Interviewer: The target is a putative toxin-antitoxin system toxin component of the PIN family from Thermoactinomyces, possibly just one domain of it.

Target sequence: MPTDETLRIMIDSNVIISAVMGTKGAPGKLIKEVIQRGDHLLICPFILDEVRKVLTNRFQKSPHLQLIWERLSFFLPFDVLSHPTEEEISLLDIPPIRDENDLMILSTAIYHNVHVFVTGDKDYHTPEIKKKLNVMNPSEFYSLYILDRSLIRKAT

Starting binder: QHSSNSSNPDDDDGDDEEEEIQFFIALIEFAISILKSLLERNPADAEYIRKMIRELEKILKALKQ

A model of the two together, with the target as the first chain:
């Protein structure tokens, strides 16, 4: 495998929201470092909508900030992955998961062969899911990424 | 039971206002940091991005007075 291949790093909505809330923590640091190194930050439509809802609710009383956010979203370097169809999901042999939104997120990550899915949500950190998807929490990802980003593909 | 039975979103107005301002500051600082990171890669829109950074820095200074 080429060692210089751009990493495809999917992040959940809480990583983005946490980065905004506290830029000194691992979520903020990992986003900035990934952008600076030119790797790809990936989200999906469910994640994008969830972020938009949270930020819109936070800024109901500040329409000026809503306008700034709308403009900024055109420049944020997040690639949006399309959701697989129900037929495509059925072929992936996805481990059982309770929430239909989590099923779609998990299926999107597996379908697109992301190198890692970064999330603090324990529902994704099961042995069954980790057999099919490289899942890391934000602190784990950041530590490994700084140490040697080639290890991201080899982490289980 | 005959008391107010709906939730009241106004209970936290004082704390919410300060928290909103701090979140707004954090969002602007994050946006500036991201835009500066993008500039390091020499984007085609660099001049526009610099203008956005300057506008955001102006807003940030006003909020922090």

Designer: All structures and binding effects here are predicted by computation rather than measured in a laboratory.

Interviewer: What do G14E, in a binder loop, and L27I, in its first helix, do?

Designer: Predicted affinity is essentially unchanged. Neither binder has a reliable placement on the target, so contacts cannot explain this. The starting design remains the current lead.

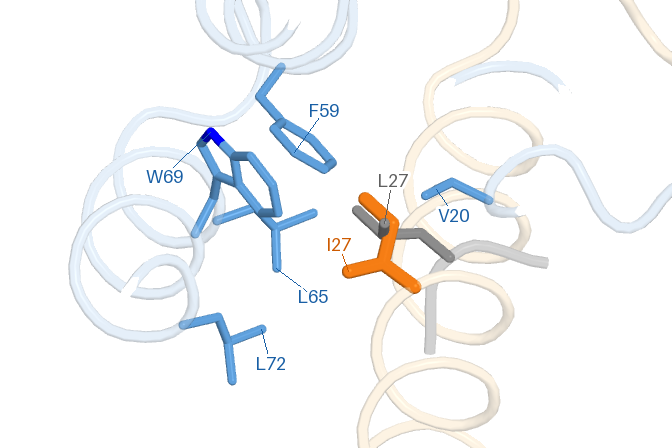
L27I near target Val20, Phe59 and Trp69, with the old side chain gray, the new one orange and target residues blue. Only one of the repeated predictions is pictured each time, with dashes for its possible hydrogen bonds; the text counts only contacts that most of the models share.

Interviewer: What about L35V and R41Y, both in the first helix?

Designer: The calculation disfavors this mutant, so it is dropped. It shortens a hydrophobic side chain and swaps a charge for a ring, but the binder's position is still too uncertain to say why that matters.

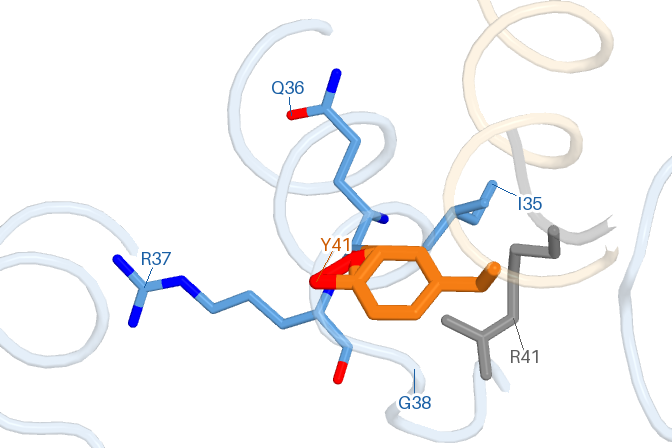
R41Y near target Ile35, Gln36, Arg37 and Gly38.

Interviewer: And F24M with S37T, in that same helix?

Designer: This mutant is predicted to bind more tightly and becomes the current lead. A credible pose emerges, with binder Met24 against target Leu65 and Ile68, and binder Thr37 against target Ile35 and Gln36. Flexible methionine may fit better than a rigid ring, and threonine adds a methyl for packing, though their effects are not separated.

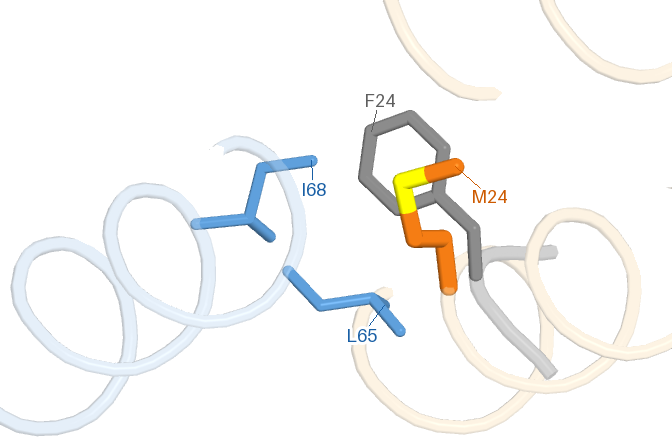
F24M by target Leu65 and Ile68, with the old binder superimposed on the new pose.

Interviewer: How do I34F and R41V fare?

Designer: Predicted affinity decreases, and the current lead stands. Binder Ile34 packs against target Lys32, Ile35 and Leu76, while binder Arg41 hydrogen-bonds to the backbone of target Gln36. The mutant has no dependable pose. The ring may crowd its site, and valine's side chain cannot make that bond.

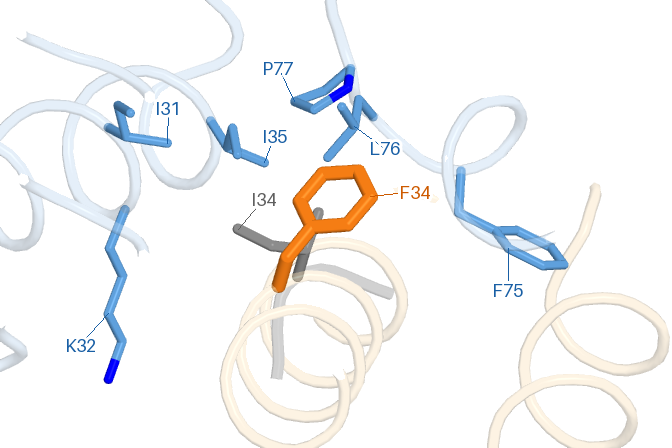
I34F among target Ile31, Lys32, Ile35 and Leu76.

Interviewer: What happens with L27R, F30V and L38F along the first helix?

Designer: They are predicted to destabilize the complex greatly and are discarded. In the current lead, binder Leu27 meets target Val20, binder Phe30 meets target Ala19, and binder Leu38 meets target Ile35 and Pro77. The mutant's placement becomes uncertain. Putting a charge against hydrophobic surface is a plausible cause, but the two size changes could also contribute.

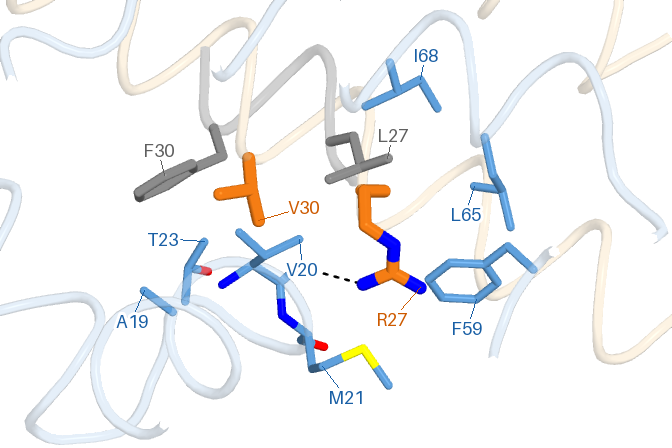
L27R and F30V near target Ala19, Val20 and Phe59.

Interviewer: Suppose L27I comes with I59L, in the second helix?

Designer: The model finds binding about equally likely, so neither is kept. Binder Ile27 retains target Val20 and adds Phe59, while binder Leu59 reaches target Ile68, which isoleucine does not steadily touch. These similar hydrophobic side chains seem interchangeable despite the added contacts.

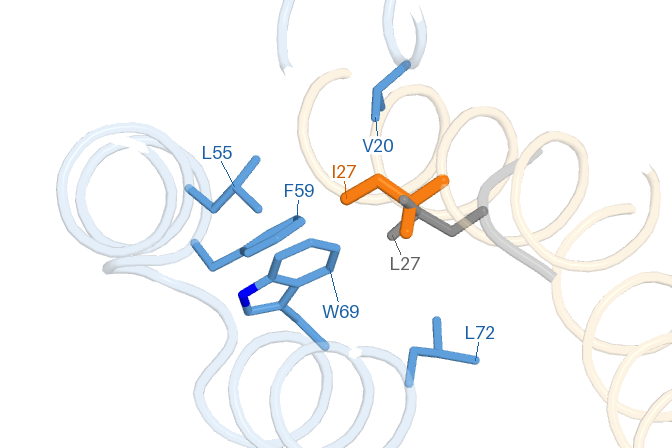
L27I near target Val20, Leu55 and Phe59.

Interviewer: What about the first-helix pair E20K and L35E?

Designer: Predicted affinity holds level, and the current lead stays. Binder residue 20 only grazes the target around Ser62 and Leu65 with either charge. Binder Leu35 packs against target Phe75, which glutamate merely brushes. Gains elsewhere, including binder Met24 reaching target Phe59, may offset the losses.

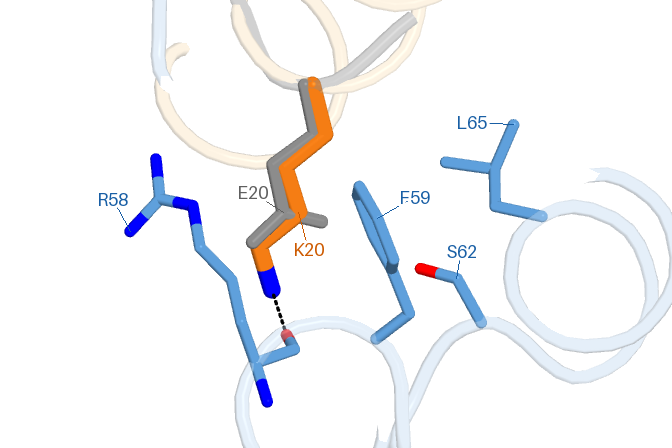
E20K near target Arg58, Phe59 and Ser62, with the old binder overlaid on the new pose.

Interviewer: And E20K with F30M?

Designer: By the model, this mutant is less likely to bind, and it is set aside. Binder Phe30 rests on target Ala19 in the current lead, whereas the mutant has no settled pose. Since E20K is tolerated alongside L35E, suspicion falls on methionine, though it is not tested alone.

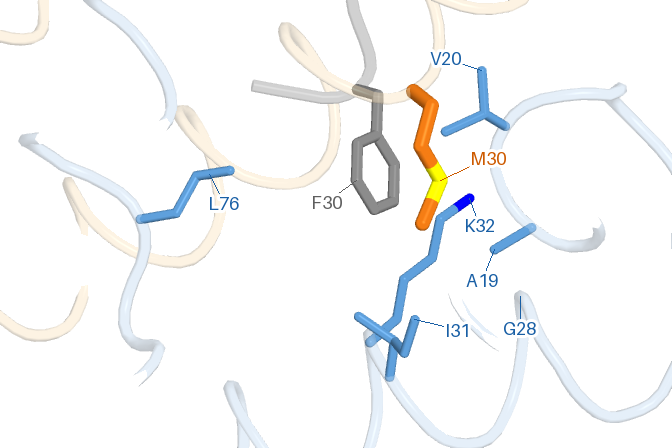
F30M near target Ala19, Val20 and Gly28.

Interviewer: What do A31I, in the first helix, and M52K, in the second, do?

Designer: The calculation favors them, and this mutant becomes the current lead. Binder Ala31 packs against target Leu72, while isoleucine there lightly touches target Phe75 and Leu76. Binder Lys52 keeps methionine's contact with Phe75, presumably through its carbon chain. Farther away, binder Glu20 gains packing with target Phe59 and hydrogen bonds to Ser62, so the benefit may come from a subtle reseating.

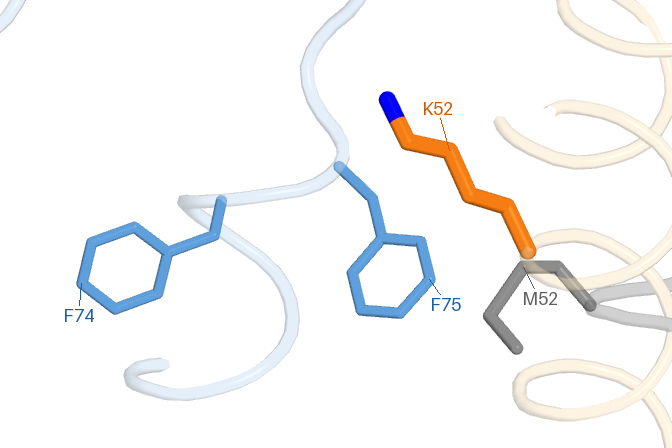
M52K beside target Phe74 and Phe75.

Interviewer: How about E20D with F23Y, a helical turn apart?

Designer: The calculation shows no preference, and neither is carried forward. Shorter Asp20 in the binder loses glutamate's hydrogen bonds to target Ser62. Binder Tyr23 keeps phenylalanine's contacts with target Val20, Met21, Leu55, Arg58 and Phe59. Those bonds look dispensable here, perhaps offset by a new one from binder Glu40 to target Gln36.

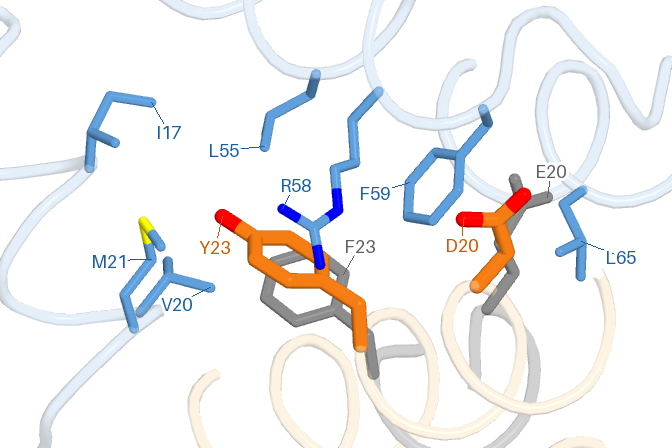
F23Y and E20D near target Met21, Leu55, Arg58 and Phe59.

Interviewer: What of F23M, L27F and R41E together?

Designer: The mutant is predicted to bind more weakly, leaving the current lead in place. Binder Met23 loses the ring's contacts with target Val20 and Leu55. Binder Phe27 gives up target Phe59 for Leu72 and Leu76, and binder Glu41 hydrogen-bonds to target Gln36, where arginine packs. Poorer filling of the hydrophobic patch around target Leu55 and Phe59 may be responsible.

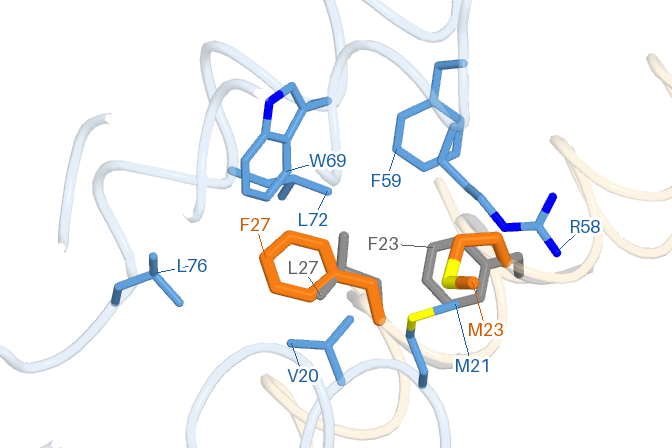
F23M and L27F near target Val20, Phe59, Trp69 and Leu72.

Interviewer: And E20Y, I28L and I59V?

Designer: Predicted affinity falls, so they are dropped. Binder Tyr20 still hydrogen-bonds to target Ser62 but loses its backbone and the contact with Lys61. Binder Leu28 gives up isoleucine's packing with target Leu72, and the shorter binder Val59 loses target Ile68. Thinner hydrophobic contact along that target helix could explain it, as could tyrosine's bulk.

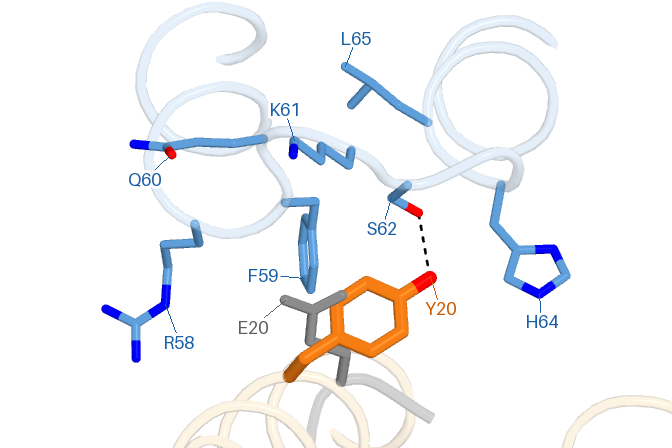
E20Y near target Phe59, Lys61 and Ser62.

Interviewer: What about E17R, in the first helix, with I59L?

Designer: The complex is predicted to be about as stable, and the current lead remains. Binder residue 17 just skims target Ser62 with either charge, and binder residue 59 packs against target Ile68 as either isomer, so little changes.

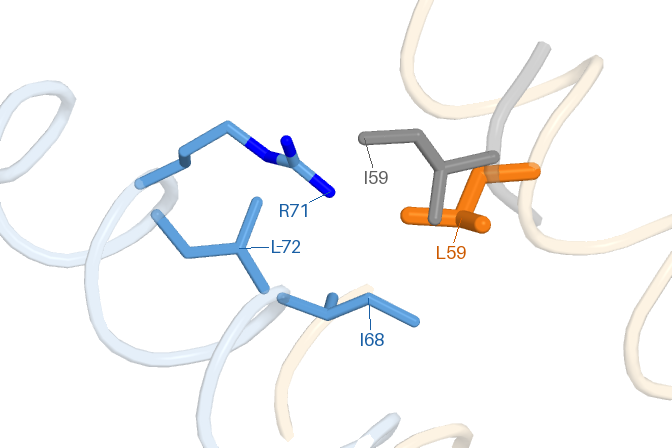
I59L beside target Ile68, Arg71 and Leu72.

Interviewer: Does pairing G14E with E55F, in the second helix, matter?

Designer: Predicted affinity hardly moves, and neither is retained. Binder loop residue 14 makes no lasting contact either way. Binder Phe55 packs against target Phe75, which glutamate only brushes, but the aromatic pairing brings no evident gain.

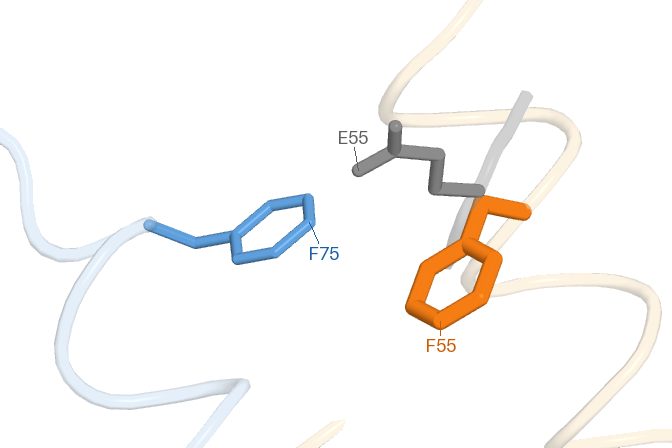
E55F beside target Phe75.

Interviewer: What happens with I34R and R41Y?

Designer: They are predicted to destabilize the complex and are not kept. Binder residue 34 moves from target Pro77 to Ile31, Lys32 and Ile35, placing a positive charge beside hydrophobic groups and a lysine, which is probably costly. Binder Tyr41 also loses arginine's packing with target Gln36.

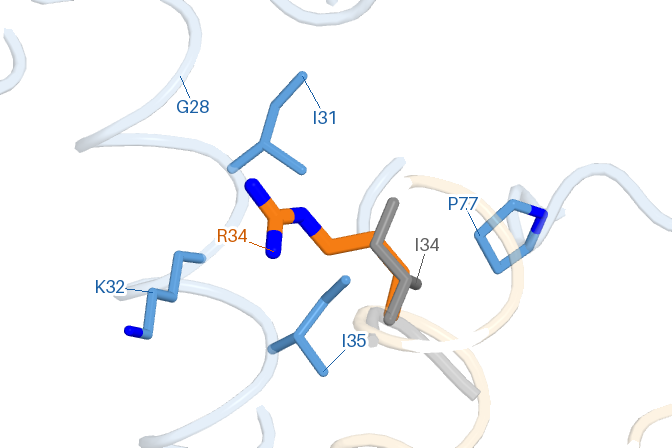
I34R among target Ile31, Lys32, Ile35 and Pro77.

Interviewer: And D16E, in the loop, with F30Q?

Designer: The mutant is about as likely to bind, by the model, so the current lead stays. Binder Glu16 loses aspartate's salt bridge to target Lys61. Binder Phe30 covers target Ala19, Val20, Thr23 and Gly28, while glutamine keeps Val20 and hydrogen-bonds to the backbone of Ala19. That bond may compensate for lost packing.

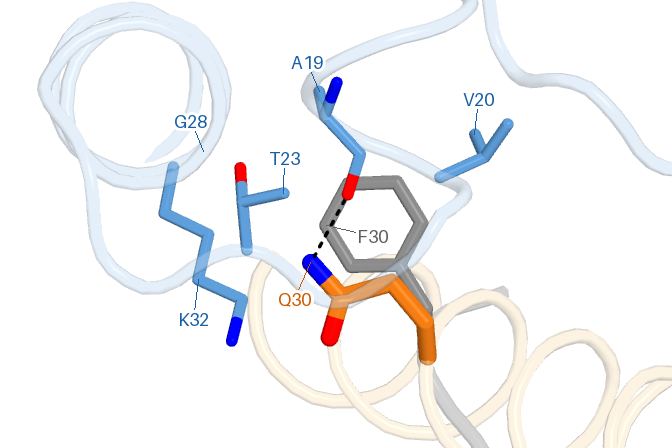
F30Q near target Ala19, Val20, Thr23 and Gly28.

Interviewer: What do D13F, in the loop, and I34L and T37L, in the first helix, do?

Designer: Predicted affinity increases greatly, and all are kept. Binder residue 13 has no stable contact before or after. Binder Leu34 keeps target Pro77 and adds Ile31, Lys32 and Ile35, while binder Leu37 adds target Lys32 to Ile35 and Gln36. Leucine favors helices and can pack along lysine's carbon chain, which may explain the gain, though no mutation is isolated.

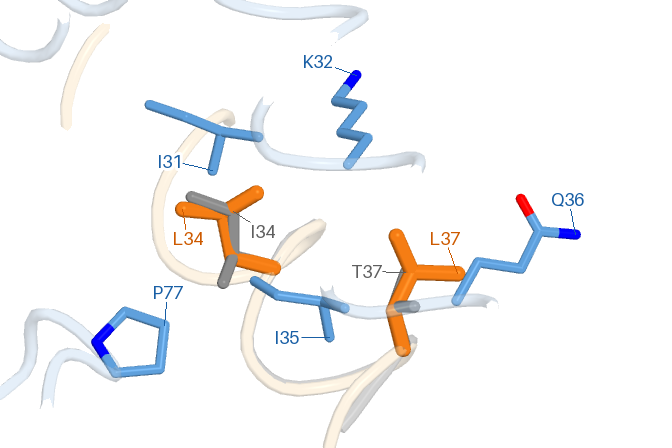
I34L and T37L against target Ile31, Lys32, Ile35, Gln36 and Pro77.

Interviewer: Which design is best overall?

Designer: That last mutant, carrying D13F, F24M, A31I, I34L, T37L and M52K. It is predicted to bind far more tightly than the start, with a confidently modelled interface.

Final binder: QHSSNSSNPDDDFGDDEEEEIQFMIALIEFIISLLKLLLERNPADAEYIRKKIRELEKILKALKQ

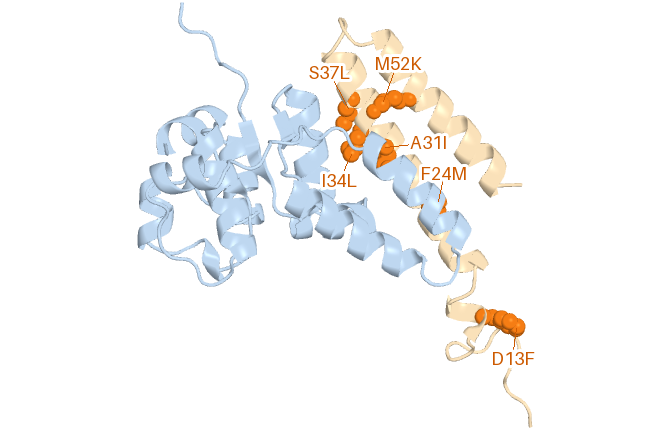
The final complex, with the target pale blue, the binder pale orange and side chains that differ from the start as orange spheres.

Interviewer: What does this target want from a binder?

Designer: The predictions favor a long hydrophobic helix face. That means an aromatic at binder position 23 against target Leu55 and Phe59, methionine at 24 among target Leu65, Ile68 and Trp69, and leucine or isoleucine at 27 by target Val20. Binder isoleucines 28 and 31 cover target Leu72, Phe75 and Leu76, and binder leucines 34, 37 and 38 surround target Ile35. Binder position 30 takes phenylalanine or glutamine, and the second helix adds contact with target Phe75 through positions 52, 55 and 56.

Polar residues suit the ends: binder Glu20 bonds to target Ser62, though it tolerates some substitution, and binder Arg41 bonds to the backbone of target Arg37. The predictions caution against arginine or phenylalanine at binder positions 27 and 34, valine or methionine at 30, and replacing Arg41, although each warning comes from combined mutations.